Designing a minibinder for a Flavobacterium heme NO-binding protein

The target, a heme NO-binding protein from Flavobacterium, or possibly one domain of it: MHGVVNQAIEGLIIEKFGKEAWDEICVASNCQDTTFYNNQNYSDSLTYNLAINASKILQINLDDLLFEFGRYWVLTIANEKYNALLRSVGTNLTDFLIQLPNFHSRVMLYYPNIIPPEFKVKVISPTRIHLHYYSKRPGLECFVTGILDGLKTFFQSDCSIQLMEKGNEGEYHKILFEVRT

The starting binder, 93 residues long: SSIFEDFLYFILDFVQMLIQQAKKKGVKFPFEGYEYELSPKDVEKVFKFLKEKNKDYPIGFAFQDLLENNTVEEVKEIFKKEGIELKLIKKLQ

The two are predicted to dock like this:
């Protein structure tokens, strides 16, 4: 697992629950003295154990943890490491989302075994946009909601984000968000 | 595969969207109290330069680190050697 995921877990837990909680989770996960670097790979089982033990010890369900991970990643790691690129796309959440739905399949050129999710934006009116999210994997809706909430905060946008529906389209899990200004 | 692999893949795809947008539209960003611009062609040159210097480091991280660890005059000097123009747009208030 790429170290950025483990850094997000560590940073979130320390910020919201404190260092003692993180140390307890690390003991439970057999990684008491591990430093996570963003350019290193770690075992997938380590990442899984960190999240499961965080969920158990903190008594937080995994969906709420996924929301907090998405939000935290935007407001800390993305803000710190991608600030210039983020601000170059747009100055508010709706402009950002309108500019983003470019080609996603190129991730497969770097990671040929990956089937990335697809993201489509439709402008309904000057104050309403629809964000369609497609993935072959269920369970990402809370993480995506966390990303959107983080971006709303990052851009200081006065808008609402609403999950309108979720379902299936063939082999894809489909989620629809509405963003209103 | 786990939900956390999907988290990683979403992050990688999101970063790739940012990189492709920068290549398509150029980049406008704040730097030392001013707004600067890189044209789409200059973004391609910057990303090539950063990838060659930092083969195992994400291009977005390398770009942000370049801006944070150097003054604007140092960045201009680095870019000049690579035939890249960092264009001043406006003063920020």
């Amino acid at each position: 697992m790429h170290g950025v995921v483990n850094q997000a877990i560590e940073g979130l837990i320390i910020e919201k629950f404190g260092k003692e909680a993180w140390d307890e989770i690390c003991v439970a996960s057999n990684c008491q003295d591990t430093t996570f670097y963003n350019n290193q790979n770690y075992s997938d089982s380590l990442t899984y154990n960190l999240a499961i033990n965080a969920s158990k010890i903190l008594q937080i369900n995994l969906d709420d943890l996924l929301f907090e991970f998405g939000r935290y990643w935007v407001l800390t790691i993305a803000n710190e490491k991608y600030n210039a690129l983020l601000r170059s796309v747009g100055t508010n959440l709706t402009d950002f989302l309108i500019q983003l739905p470019n080609f996603h399949s190129r991730v497969m050129l770097y990671y040929p075994n990956i089937i990335p999710p697809e993201f489509k934006v439709k402008v309904i009116s000057p104050t309403r946009i629809h964000l369609h999210y497609y993935s072959k994997r269920p369970g990402l809706e809370c993480f995506v909601t966390g990303i959107l909430d983080g971006l709303k905060t990052f851009f200081q946008s006065d808008c609402s984000i609403q999950l309108m529906e979720k379902g299936n389209e063939g082999e894809y899990h489909k989620i629809l968000f509405e963003v209103r200004t | 595969s786990s939900i956390f692999e999907d988290f990683l893949y979403f992050i990688l795809d999101f970063v790739q969207m940012l990189i492709q947008q920068a290549k398509k539209k150029g980049v406008k960003f704040p730097f030392e109290g001013y707004e600067y611009e890189l044209s789409p062609k200059d973004v391609e040159k910057v990303f090539k330069f950063l990838k060659e210097k930092n083969k195992d480091y994400p291009i977005g991280f390398a770009f942000q680190d370049l801006l944070e660890n150097n003054t604007v005059e140092e960045v201009k000097e680095i870019f000049k050697k690579e035939g890249i123009e960092l264009k001043l747009i406006k003063k920020l208030q």

The site is a largely helical, hydrophobic cleft lined by target residues such as V5, F69, W73, F96 and F143. The binder's first helix lies in it, while its third helix meets a rim formed by target K81 to L85.

Structures and outcomes here are computed, not measured: each effect is inferred from how a prediction model rates the interface. Every trial makes swaps in the template, the best design so far.

Trial 1. Binder Q21, in the first helix, touches target V89. In the third helix, G60 grazes the rim, and Q64 hydrogen-bonds to the backbone of target N83 and A84. What do Q21→L, G60→F and Q64→L do?

Result: A large predicted loss, with no reliable placement of the binder. Leucine cannot make glutamine's side-chain hydrogen bonds and phenylalanine may crowd the rim, but no swap is isolated.

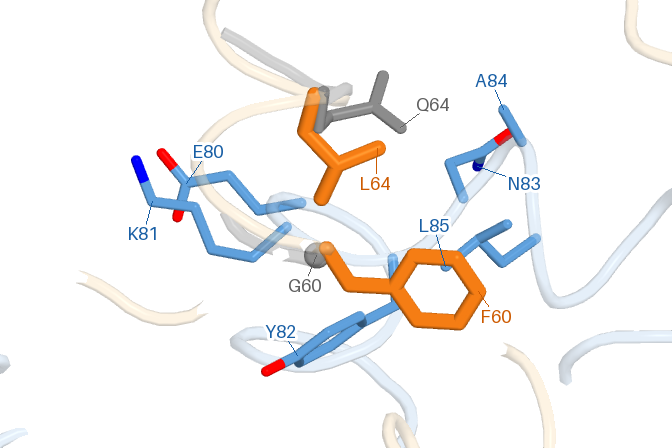
Q64→L and G60→F on the template's pose beside target E80 to L85, with old side chains gray, new ones orange and target residues blue. Throughout, dashed lines are the polar contacts of just the one model drawn; the discussion ignores those that don't recur across predictions.

Trial 2. Binder I11 rests against target W73 and F143, K51 in the second helix has no steady partner, and Q64 holds the rim. How do I11→V, K51→L and Q64→F fare?

Result: They are expected to reduce affinity, and the pose is uncertain. Less filling of the cleft or lost rim hydrogen bonds could be responsible.

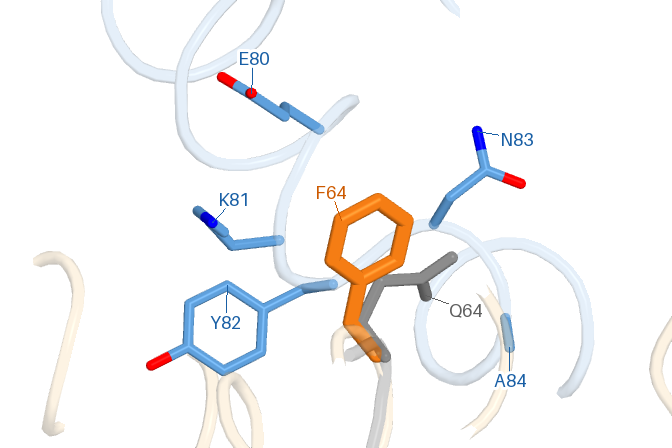
Q64→F on the template's pose, with target E80 to A84.

Trial 3. Binder L18, in the first helix, nestles among target Y82, L86 and F96, while Q21 meets target V89. What follows from L18→Y and Q21→Y?

Result: The modelled interface deteriorates sharply, leaving no dependable pose. Either ring might be too bulky.

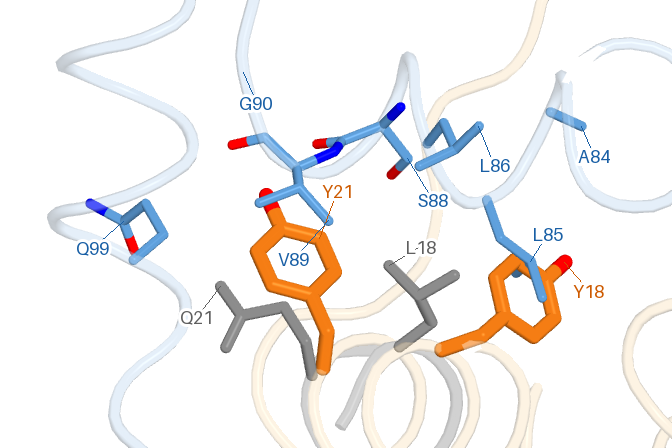
L18→Y and Q21→Y on the template's pose, near target L85, L86, V89 and Q99.

Trial 4. Binder L8 lies against target M1, H2 and V5. What if L8→F accompanies L18→Y, in its pocket by target L86?

Result: The pair is predicted to be very harmful, and the binder cannot be placed with confidence. Suspicion falls on the swap shared with trial 3.

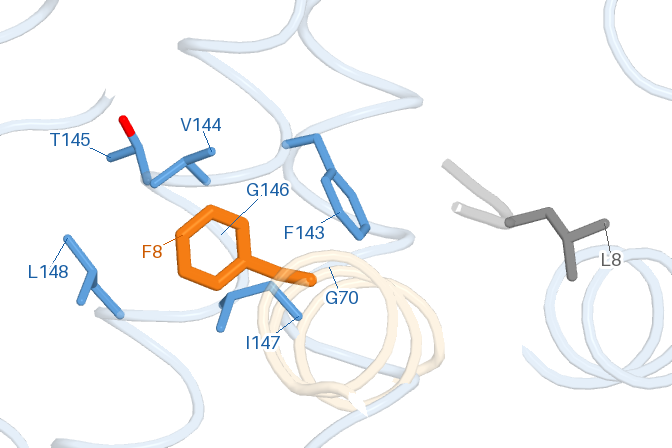
L8→F on the template's pose, with target G70 and F143 to L148.

Trial 5. Binder A22 only brushes target L85, and loop residue Y57 lightly meets target N38 and K81. Do A22→Q and Y57→F matter?

Result: They bring a large predicted loss and no settled pose. Such faint contacts do not explain it.

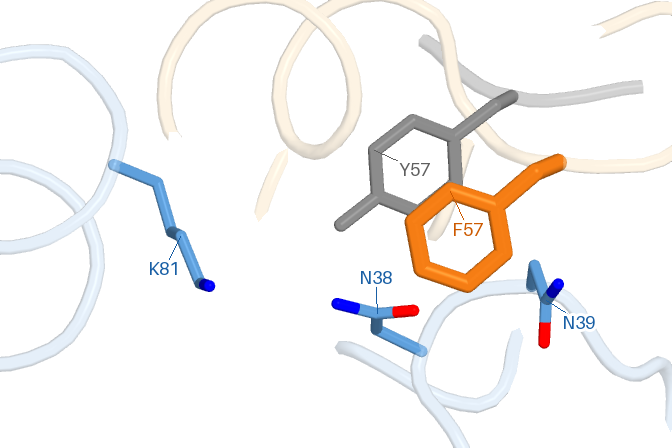
Y57→F on the template's pose, with target N38, N39 and K81.

Trial 6. What does L18→Y do alone, replacing the leucine among target Y82, L86 and F96?

Result: It is expected to reduce affinity greatly, again without a trustworthy pose. The pocket probably cannot accommodate a larger, hydroxyl-tipped ring, which could account for trials 3 and 4.

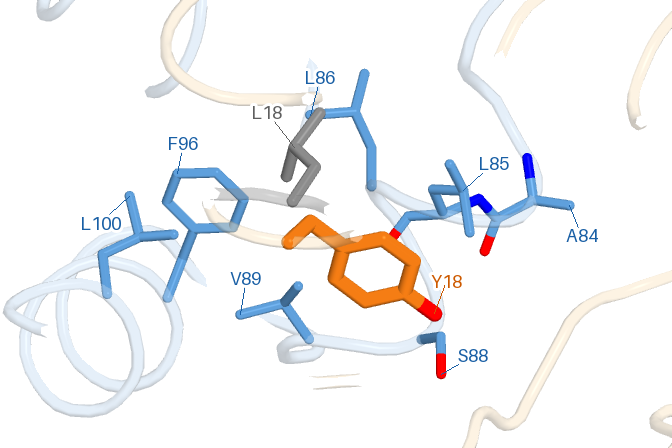
L18→Y on the template's pose, near target L85, L86, F96 and L100.

Trial 7. Binder L8 touches the target's N-terminus, Q21 touches target V89, and Q64 meets target K81 and the rim backbone. What about L8→F, Q21→Y and Q64→E?

Result: The modelled interface improves, and all three swaps enter the template. F8 contacts target H2, V4 and V5, while Y21 spreads across target S88, V89, Q99 and F103. E64 stays against target K81 without the hydrogen bonds. Broader aromatic packing and an acid near lysine may both help, though their shares are unknown.

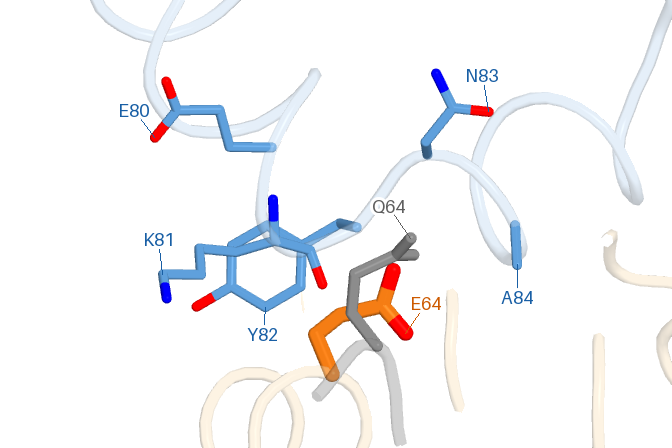
Q64→E with target E80 to A84.

Trial 8. Binder E5, early in the first helix, sits near the like charge of target D44. What happens with the shorter acid, E5→D?

Result: A predicted loss. The repulsion remains, and binder F10 and M17 lose touch with target F119. Aspartate, a poorer helix former, may unsettle the helix.

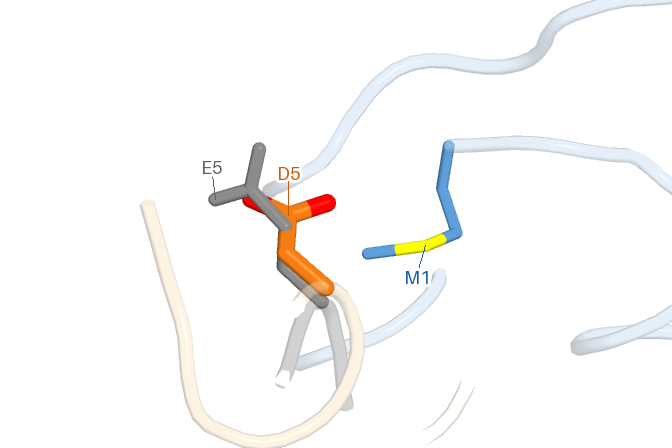
E5→D with target M1.

Trial 9. Binder S1 now has no steady contact, E5 neighbours target D44, and D65 forms a salt bridge with target K81. How do S1→V, E5→A and D65→E turn out?

Result: The modelled interface deteriorates badly, and no convincing pose emerges. Any relief from removing the like charge seems outweighed, perhaps by a disturbed salt bridge.

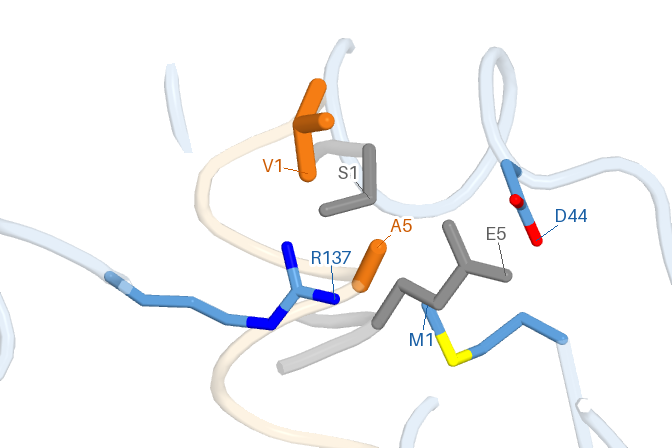
E5→A and S1→V with target M1, D44 and R137.

Trial 10. Binder K28, on a strand, skims target A84 and S88. Does K28→R change anything?

Result: It is predicted to be helpful and joins the template. R28 makes a backbone hydrogen bond to target S88. With the charge unchanged, the benefit may come from better seating of the strand.

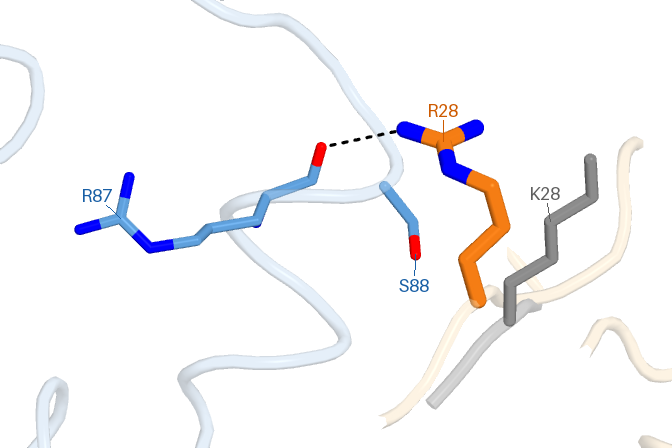
K28→R with target R87 and S88.

Trial 11. In the binder's first helix, D13 hydrogen-bonds to target S105, while Q16, like loop residue E32, lacks a steady partner. What comes of D13→I, Q16→M and E32→D?

Result: A large predicted loss. The pose shifts, with I13 on target V107, P117 and F119, M16 on target R106, V107 and Y110, and D32 still unengaged. Added contacts evidently need not make a better interface.

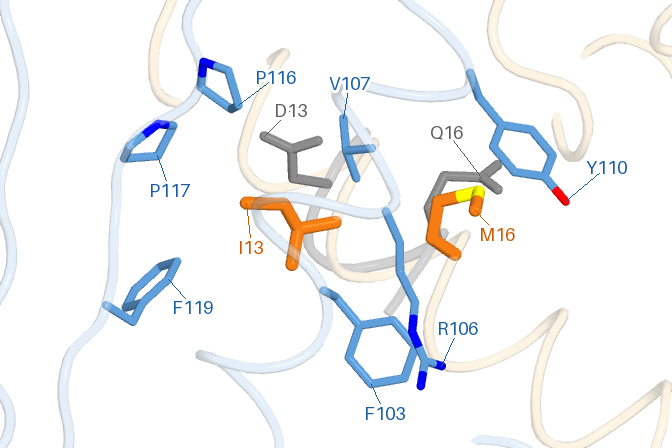
D13→I and Q16→M near target R106, V107, Y110, P117 and F119.

Trial 12. What does Q16→M do by itself, at a position with no steady target contact?

Result: It is predicted to be very harmful. M16 touches target S105, but binder F14 loses target L151 and binder S1 loses a backbone hydrogen bond to target R137. Methionine may pull the helix out of position, and may have contributed to trial 11.

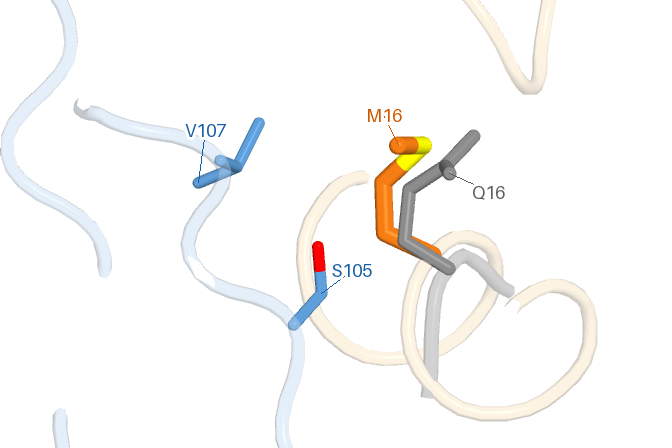
Q16→M with target S105 and V107.

Trial 13. Binder F8 contacts target H2, V4 and V5, V15 contacts target W73 and Y82, and Y21 contacts target V89 and Q99. How do F8→H, V15→M and Y21→I fare?

Result: Affinity is expected to fall steeply, and the pose is unresolved. A more polar ring at 8, extra length at 15 or the missing ring at 21 could each contribute.

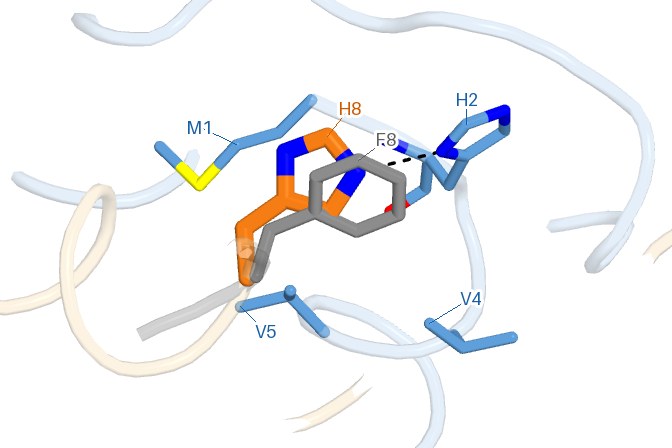
F8→H with target M1, H2, V4 and V5.

Trial 14. Binder L18 now sits against target L85, L86 and F96. What does L18→Y do in this template?

Result: Once more, a large predicted loss with no reliable pose. The intervening swaps apparently leave no more room for tyrosine.

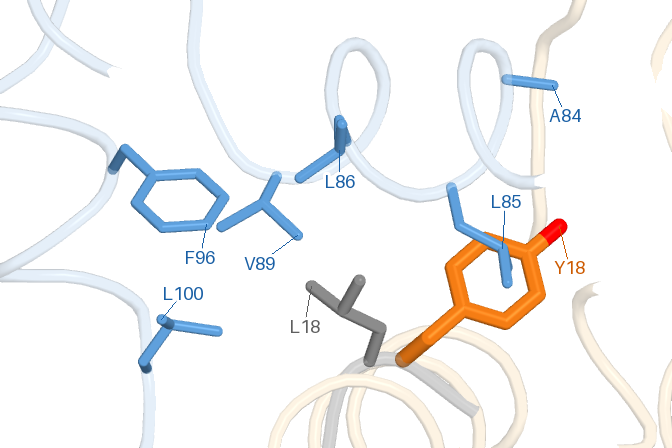
L18→Y on the template's pose, near target L85, L86, V89 and F96.

Trial 15. Binder D13 hydrogen-bonds to target S105, and V15 leans on target W73 and Y82. What follows from D13→I with V15→D?

Result: The pair is expected to enhance affinity, and both swaps are carried forward. The pose shifts: I13 settles among target F96, L100, F103, H104 and V107, while D15 hydrogen-bonds to target Y82. The helix now seems to offer a nonpolar group to a greasy patch and an acceptor to a tyrosine, although neither swap is tried alone.

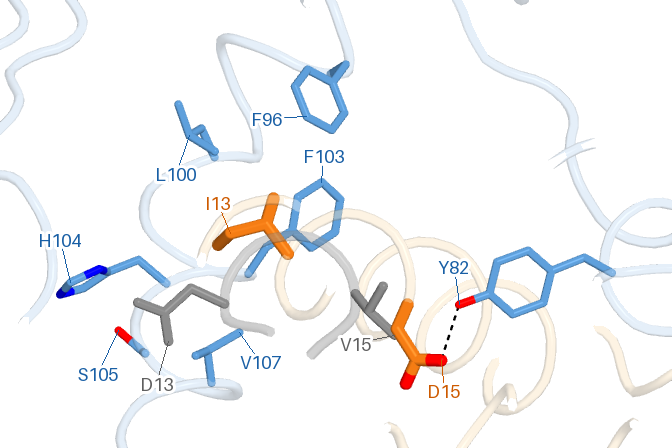
D13→I and V15→D near target Y82, F96, L100, F103, H104 and V107.

Trial 16. Binder D15 both touches and hydrogen-bonds to target Y82. What is the effect of D15→S?

Result: The modelled interface deteriorates greatly. S15 still touches target Y82, but the hydrogen bond is gone, suggesting that this pose depends on aspartate's reach or charge.

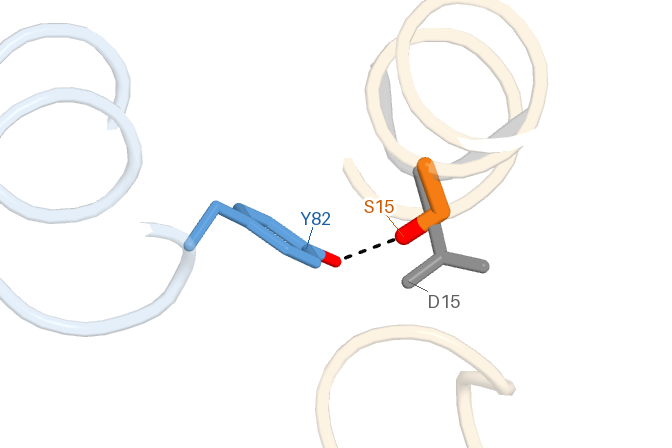
D15→S with target Y82.

Trial 17. Binder L12 fits against target V107, Y111 and I114, and loop residue N54 just reaches target N39. What do L12→F and N54→T bring?

Result: A large predicted loss. F12 keeps target V107 and Y111 but not I114, T54 has no steady contact, and binder I13 loses target F96. The ring may displace the helix, though the loop swap cannot be excluded.

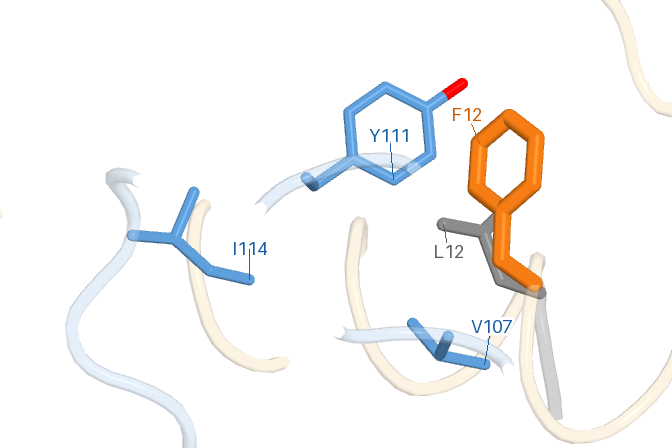
L12→F with target V107, Y111 and I114.

The best design comes from trial 15 and carries L8→F, D13→I, V15→D, Q21→Y, K28→R and Q64→E. Its interface is modelled with confidence and is a large predicted gain over the start.

Its sequence: SSIFEDFFYFILIFDQMLIQYAKKKGVRFPFEGYEYELSPKDVEKVFKFLKEKNKDYPIGFAFEDLLENNTVEEVKEIFKKEGIELKLIKKLQ

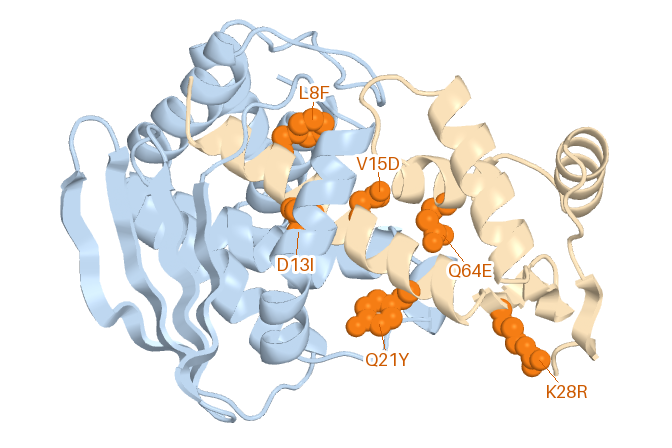
The whole final complex, target pale blue and binder pale orange, with side chains that differ from the start as orange spheres.

The predictions favor a binder helix that fills the cleft with aromatic F4, F7, F10 and F14, supported by aliphatic I3, I11, L12 and L18. They also favor, as parts of combined swaps, phenylalanine at 8 by the target's N-terminus, isoleucine at 13 against target F96 and F103, and tyrosine at 21, which ends up hydrogen-bonded to target T91.

The preferred polar residues are aspartate at 15 for target Y82, arginine at 28 on the strand, and acids at 64 and 65 beside target K81. The clearest things to avoid, each predicted to be harmful alone, are tyrosine at 18, methionine at 16, aspartate at 5 and serine in place of aspartate at 15.